# Side-chain swaps in a nanobody designed against a Bacillaceae ferredoxin

A loop cysteine, part of a motif typical of iron-sulfur proteins, is the most distinctive residue of the site on this ferredoxin from Bacillaceae. Nonpolar residues lie around it, and several glutamates lie farther out. All structures and binding outcomes here are computed, and none comes from an assay.

Target sequence: MMPYFTWVDKETCIACGLCGAIAENVFDYDDEGLAYGKLDCNKGTSPIPTEDEEEFMEAYESCPTESIKKQSSPYR

Starting nanobody (VHH): QVQLVESGGGLVQAGGSLRLSCAASGFTIRDKYTYWYRQAPGKEREWVAAIEGAEGITRYADSVKGRFTISRDNAKNTVYLQMNSLKPEDTAVYYCNVIEVISRGRVNDYWGQGTQVTVSA

Co-folded model of the target and the binder:
């Protein structure tokens, strides 16, 4: 099973509380309340741990603005 | 039986106002995450407004800021979208979505059937 890599597009993120409520092990909030991937400072370069994949996928599918990005290889 | 029912749509002239309602039954909306979306013919569904969590924090898409207001009446178990200064580009089917976070990684995701809003020039 290939790992996922993620980052949050802060230009489209609405600072909602949903992704942190669903996936607190993957997402946190910056000083402006915008979500970001906390594993790697939003760079998309660290694989999501297997134990966190379910909560990540739920947050990804639930994001109202599709600001959570996902792919099977590291972002550069 | 869990249900969301939108109402209040209709035909209105540009510059007019409408108030949409999203009435919930079978669960309470007080501490849930409620979103309004809209979808115009031939376009992808887009997020419009949010009222989130027990604190009721509100957010709006740039295209509707200053014109639309989301609110929640916990006693009536209903969320509202007050739409003012309507434009033809606001024409769409409006959907109410409620997300209930049961636990980390587990949600219930409820959708209404939608209500049509048509704004004539």
């Amino acid at each position: 099973m290939m790992p996922y890599f993620t980052w949050v597009d802060k230009e489209t993120c609405i600072a909602c509380g949903l992704c942190g409520a669903i996936a607190e092990n993957v997402f946190d909030y910056d000083d402006e309340g915008l979500a970001y991937g906390k594993l790697d400072c939003n760079k998309g370069t660290s694989p999501i741990p297997t134990e966190d994949e379910e909560e990540f996928m739920e947050a990804y599918e639930s994001c109202p603005t599709e600001s959570i990005k996902k792919q099977s290889s590291p972002y550069r | 039986q869990v249900q969301l029912v939108e109402s209040g749509g209709g035909l209105v002239q540009a510059g007019g106002s409408l108030r949409l309602s999203c009435a919930a039954s079978g669960f309470t909306i007080r501490d849930k995450y409620t979103y309004w979306y809209r979808q115009a013919p031939g376009k992808e569904r887009e997020w419009v407004a949010a009222i989130e969590g027990a604190e009721g924090i509100t957010r709006y898409a740039d295209s509707v800021k200053g014109r639309f207001t989301i609110s929640r009446d916990n006693a009536k178990n209903t969320v509202y979208l007050q739409m003012n200064s309507l434009k033809p580009e606001d024409t769409a089917v409006y959907y109410c979505n409620v997300i209930e976070v049961i636990s980390r990684g587990r949600v219930n995701d409820y959708w209404g059937q939608g209500t049509q809003v048509t704004v004539s020039a």

Residues are numbered sequentially along each chain, not by an antibody scheme. Each trial applies swaps to the best design so far, the incumbent, and is compared with it.

## Trial 1: Y33R and G105R

Binder Y33, in CDR1, rests on target G17 and L18, while G105, in CDR3, forms a backbone-to-backbone hydrogen bond with target I22. With arginine at both positions, the variant is predicted to bind worse. It has no reliable placement on the target, and either swap could be responsible.

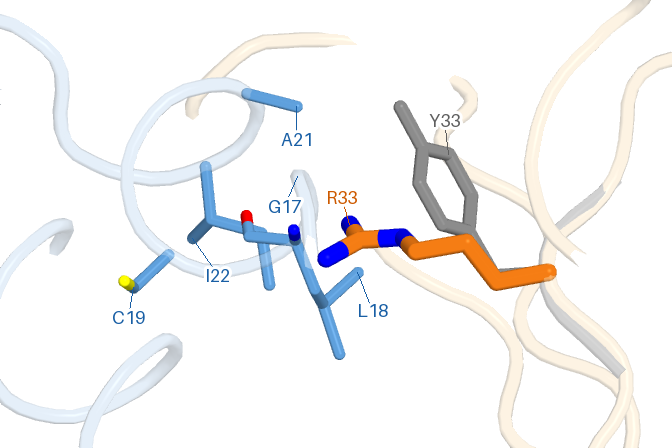
Y33R overlaid on the incumbent's pose near G17, L18, A21 and I22, with the old side chain gray, the new one orange and target residues blue. In every panel, a dashed line is a polar contact in that particular model; the text goes by what most predictions agree on, which may be fewer bonds.

## Trial 2: Y33F

This swap removes only the hydroxyl from the ring lying against target G17 and L18. The score is essentially unchanged, and the starting design stays. F33 keeps both contacts, suggesting that the hydroxyl contributes little.

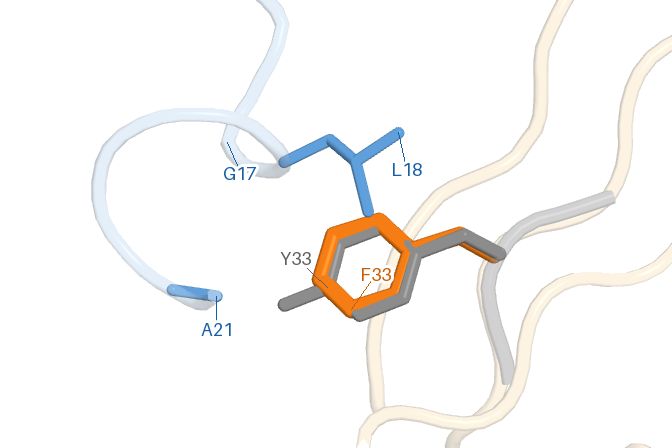
Y33F beside target G17, L18 and A21.

## Trial 3: V107P

Proline replaces CDR3 residue V107, which touches target I22 and E58. The swap is computed to be unfavorable and is dropped. No dependable pose emerges, perhaps because proline restricts the backbone close to the G105 hydrogen bond.

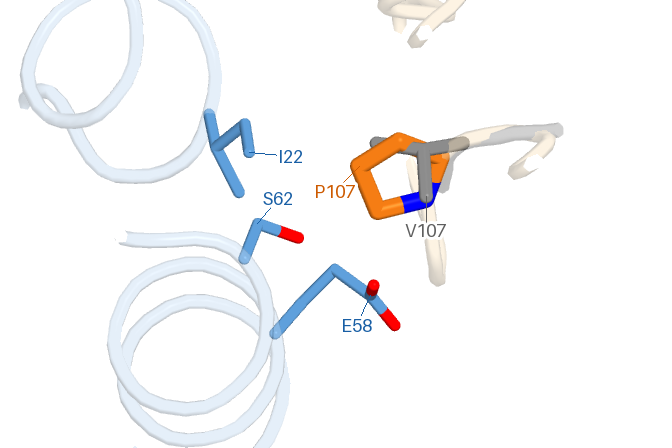
V107P overlaid on the incumbent's pose near target I22, E58 and S62.

## Trial 4: Y33F and G105T

Y33, over target G17 and L18, becomes phenylalanine, and G105, bonded to the I22 backbone, becomes threonine. The pair is inferior by the score, and its pose is uncertain. Since Y33F alone is neutral, threonine is the likely cause: the loop may need glycine's flexibility or small size.

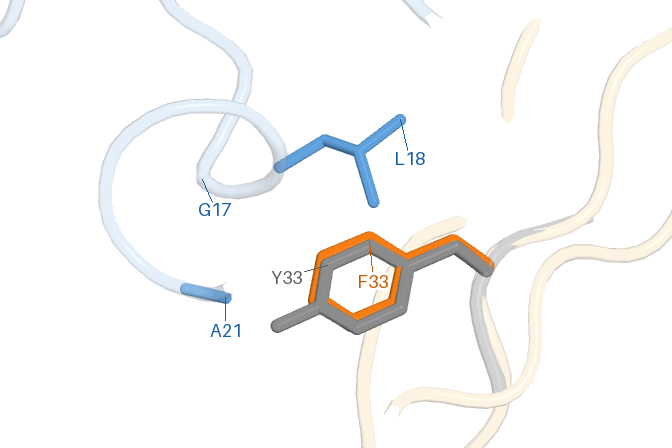
Y33F beside target G17, L18 and A21.

## Trial 5: Y33F and D109K

The swap at Y33, which contacts target G17 and L18, now accompanies one at D109, a CDR3 residue with no stable target contact. Together they are predicted to strengthen binding, and both enter the incumbent.

F33 retains the tyrosine's contacts, while K109 forms a salt bridge with target E58 and a hydrogen bond to S62. Given the neutrality of Y33F alone, the gain probably comes from turning a negative charge into a positive one beside an acidic helix.

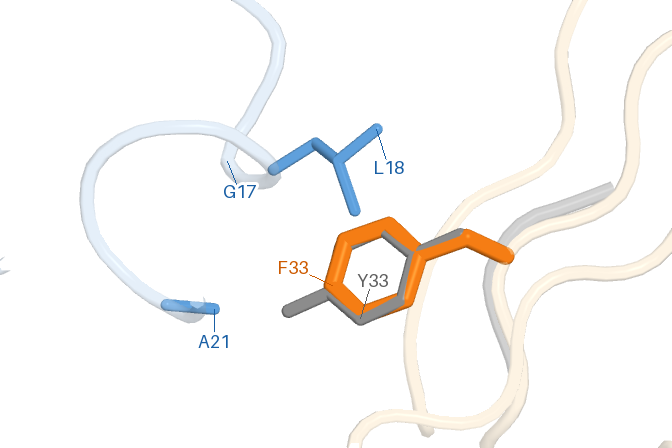
Y33F with target G17, L18 and A21.

## Trial 6: G105K

Lysine alone replaces the glycine that bonds to the backbone of target I22. The variant is predicted to bind worse and is set aside. Its position on the target is unresolved. Although target glutamates lie nearby, a complementary charge apparently cannot make up for the loss of glycine.

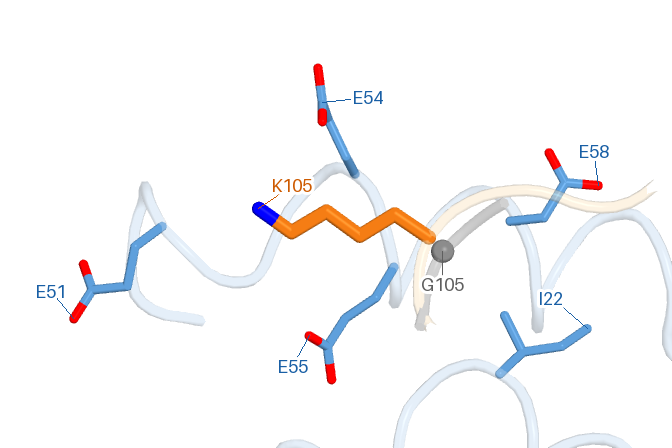
G105K near target I22, E51, E54, E55 and E58.

## Trial 7: V101I

CDR3 residue V101, which touches target A21, grows by one carbon. Predicted binding is about the same, so valine stays. I101 reaches L18 and I22 as well as A21, but binder F33 loses its contact with G17 and binder E52 its hydrogen bond to the G17 backbone. The gains and losses plausibly cancel.

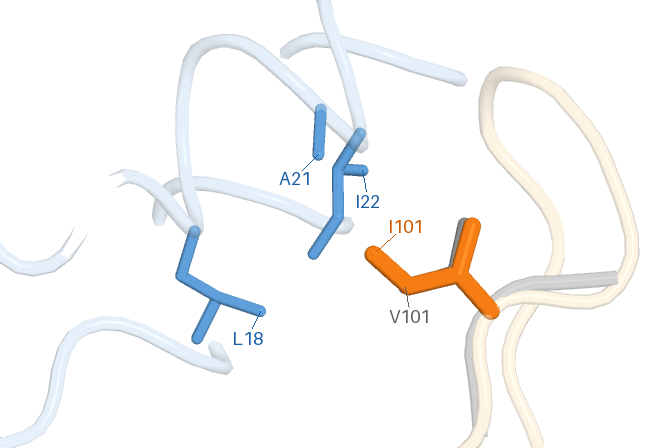
V101I among target L18, A21 and I22.

## Trial 8: I99L and G105Y

Leucine replaces I99, a CDR3 residue against target L18, and tyrosine replaces G105, the backbone partner of I22. The variant is far inferior by the score and yields no credible complex. Earlier results make G105Y a suspect, but the two effects cannot be separated.

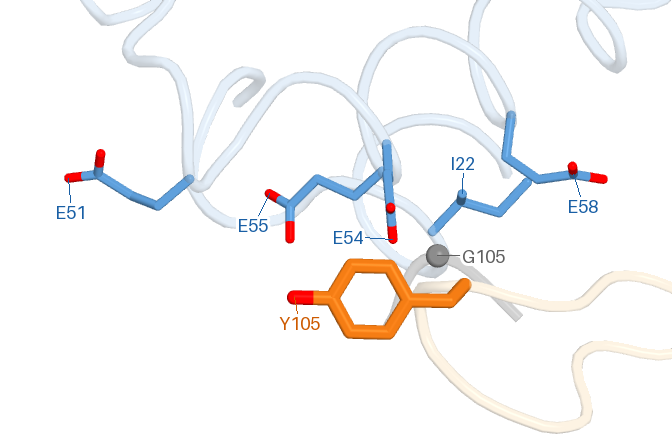
G105Y near target I22, E51, E54, E55 and E58.

## Trial 9: E52N

In CDR2, E52 lies against target C16 and hydrogen-bonds to the G17 backbone. Asparagine here is predicted to strengthen binding greatly and is carried forward.

N52 still touches C16 and now bonds to that residue's backbone, while binder Y35 gains a C16 contact. Removing a negative charge from the face presented to this acidic target may explain much of the improvement, along with a closer fit around the cysteine.

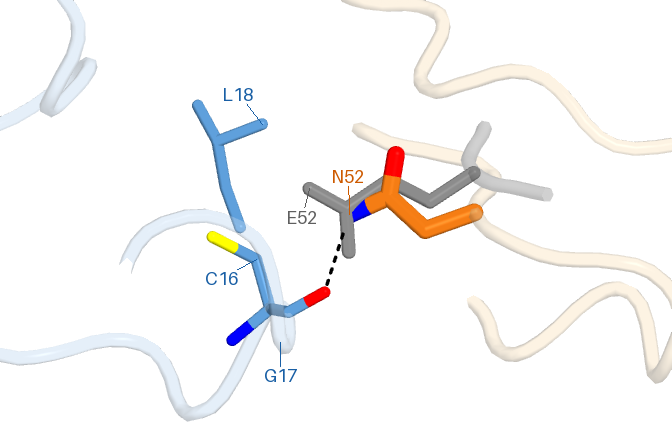
E52N beside target C16, G17 and L18.

## Trial 10: Y35V

Y35, in CDR1, spans target C16, L18 and P64. Shrinking it to valine is computed to be strongly unfavorable, and tyrosine stays.

V35 reaches only P64. Elsewhere, binder F33 loses a contact with A21, Y37 separates from P64, and N52 loses its hydrogen bond to C16. The large ring therefore seems to hold the surrounding interface in place.

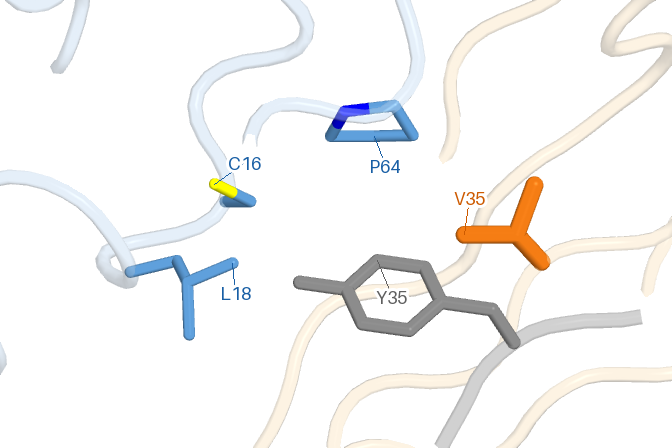
Y35V with target C16, L18 and P64.

## Trial 11: F33Q and Y35L

Both CDR1 rings are replaced: F33, which in the incumbent covers target G17, L18 and A21, and Y35, which covers C16, L18 and P64. The variant is predicted to bind much worse. No trustworthy pose is found. Losing aromatic cover over L18 is a plausible reason, though each swap's share is unknown.

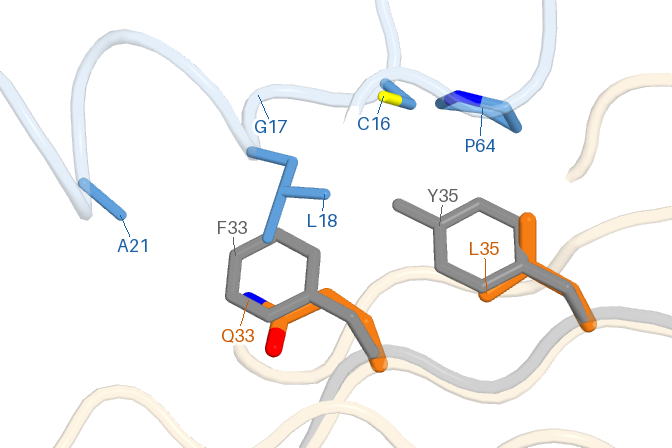
F33Q and Y35L overlaid on the incumbent's pose near target C16, G17, L18, A21 and P64.

## Trial 12: Y35R and R104I

Arginine replaces Y35, which contacts target C16, L18 and P64. Isoleucine replaces CDR3 residue R104, which forms salt bridges with E24 and E55. The score falls steeply, and the pair is discarded.

The binder cannot be placed with confidence. One swap puts a charge on a nonpolar patch and the other removes a charge from an acidic one, so either could do harm.

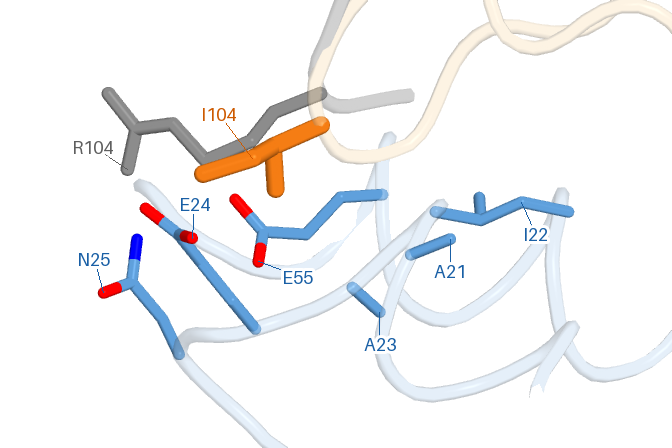
R104I overlaid on the incumbent's pose near target A21, I22, E24, N25 and E55.

## Trial 13: V107F

Phenylalanine takes the place of V107, against target I22 and E58. This is predicted to weaken binding severely, so valine remains. The model settles on no clear pose, and the ring may be too bulky for the space valine fills.

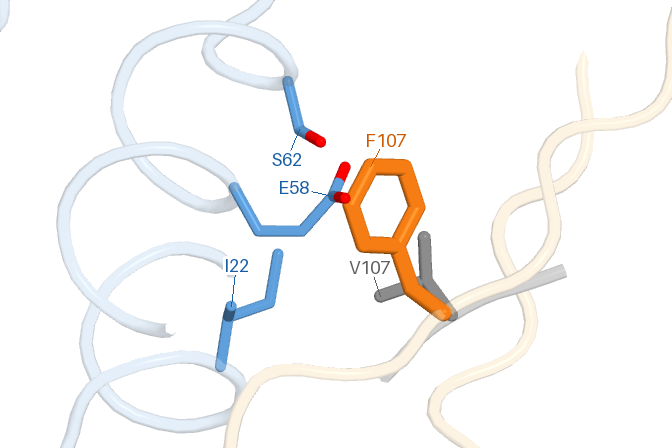
V107F overlaid on the incumbent's pose near target I22, E58 and S62.

## Trial 14: G105F

G105, hydrogen-bonded to the backbone of target I22, becomes phenylalanine. The result is far inferior by the score and is not kept. F105 lies against target E54 and E55, and the backbone bond is gone. As with threonine and lysine, adding a side chain probably disturbs the close approach that glycine allows.

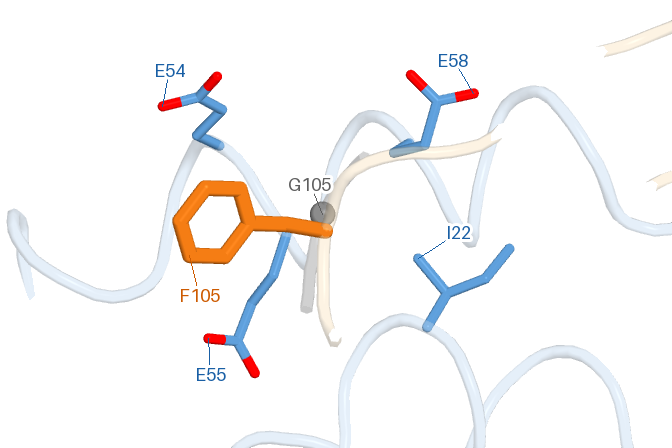
G105F with target I22, E54, E55 and E58.

## Trial 15: K109I

Isoleucine replaces K109, the partner of target E58 and S62. The variant is predicted to bind far worse, and lysine stays. Its binding mode is uncertain, but isoleucine can supply neither the salt bridge nor the side-chain hydrogen bond, which supports the reading of trial 5.

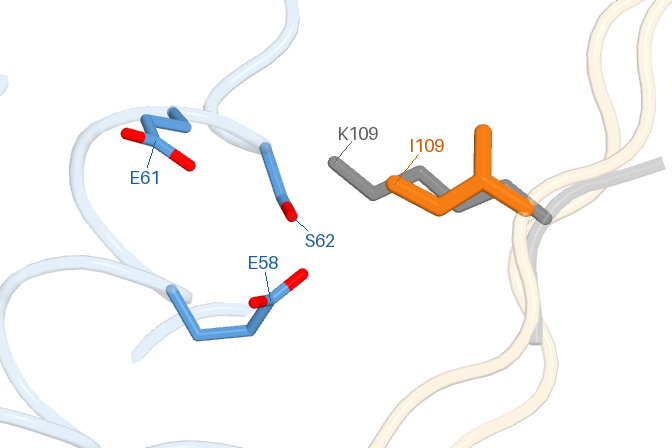
K109I near target E58, E61 and S62.

## Trial 16: N52L

N52 touches target C16 and hydrogen-bonds to its backbone. A swap to leucine is computed to be favorable and joins the incumbent.

L52 keeps the C16 contact without the hydrogen bond, so that bond appears dispensable. The order of leucine over asparagine over glutamate suggests that this spot prefers an uncharged side chain, and a nonpolar one most.

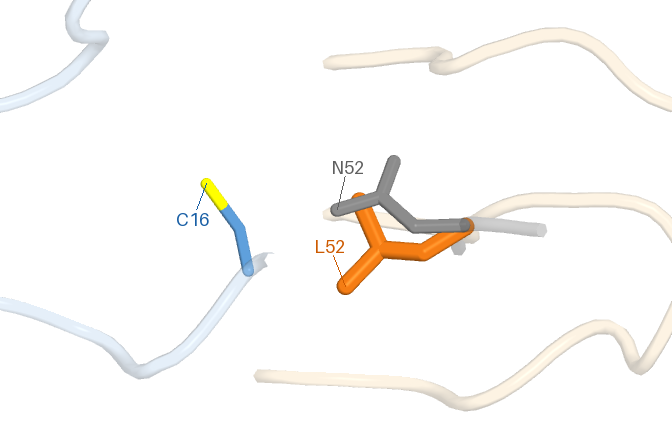
N52L beside target C16.

## Trial 17: I99Y

Tyrosine replaces I99, which sits against target L18. Predicted binding weakens sharply, and isoleucine stays. Y99 keeps the L18 contact, touches S62 and bonds to the S62 backbone, but binder K109 loses its own hydrogen bond to S62. The ring may crowd the lysine, although the contacts alone do not explain so large a drop.

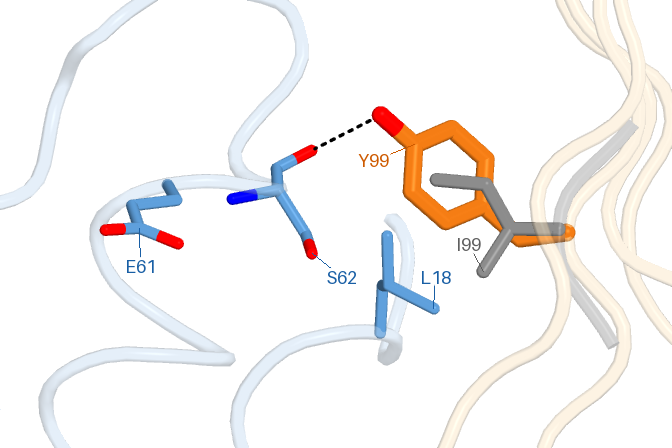
I99Y with target L18, E61 and S62.

## The final design

The best design is that of trial 16, carrying Y33F, E52L and D109K. It is far superior to the start by the score, and its interface is predicted with confidence.

Final sequence: QVQLVESGGGLVQAGGSLRLSCAASGFTIRDKFTYWYRQAPGKEREWVAAILGAEGITRYADSVKGRFTISRDNAKNTVYLQMNSLKPEDTAVYYCNVIEVISRGRVNKYWGQGTQVTVSA

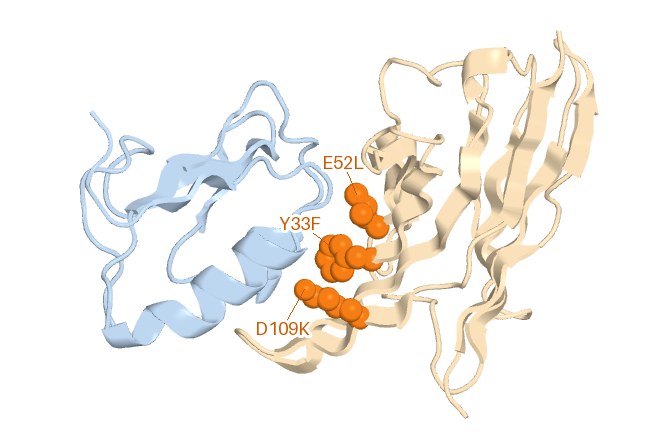
The final complex, with the target pale blue, the binder pale orange and side chains that differ from the start as orange spheres.

## What this target wants from a binder

At the center, the predictions favor nonpolar cover for target C16, L18, A21 and P64. Binder position 35 does best with its tyrosine, 33 accepts phenylalanine or tyrosine, and 52 prefers leucine. Compact branched side chains suit 99, 101 and 107, with valine and isoleucine comparable at 101. Binder Y37 on P64, W47 on I14, P64 and T65, and R59 bonded to the I14 and A15 backbone complete this surface, though none is varied.

Toward the acidic edge, the predictions favor K109 against target E58 and S62, and G105 for the backbone bond to I22. Binder R104 pairs with E24, but its contribution is never isolated.

The computed results argue against acidic residues at 52 and 109, isoleucine at 109, a small side chain at 35, aromatic bulk at 99 or 107, proline at 107 and replacing the glycine at 105.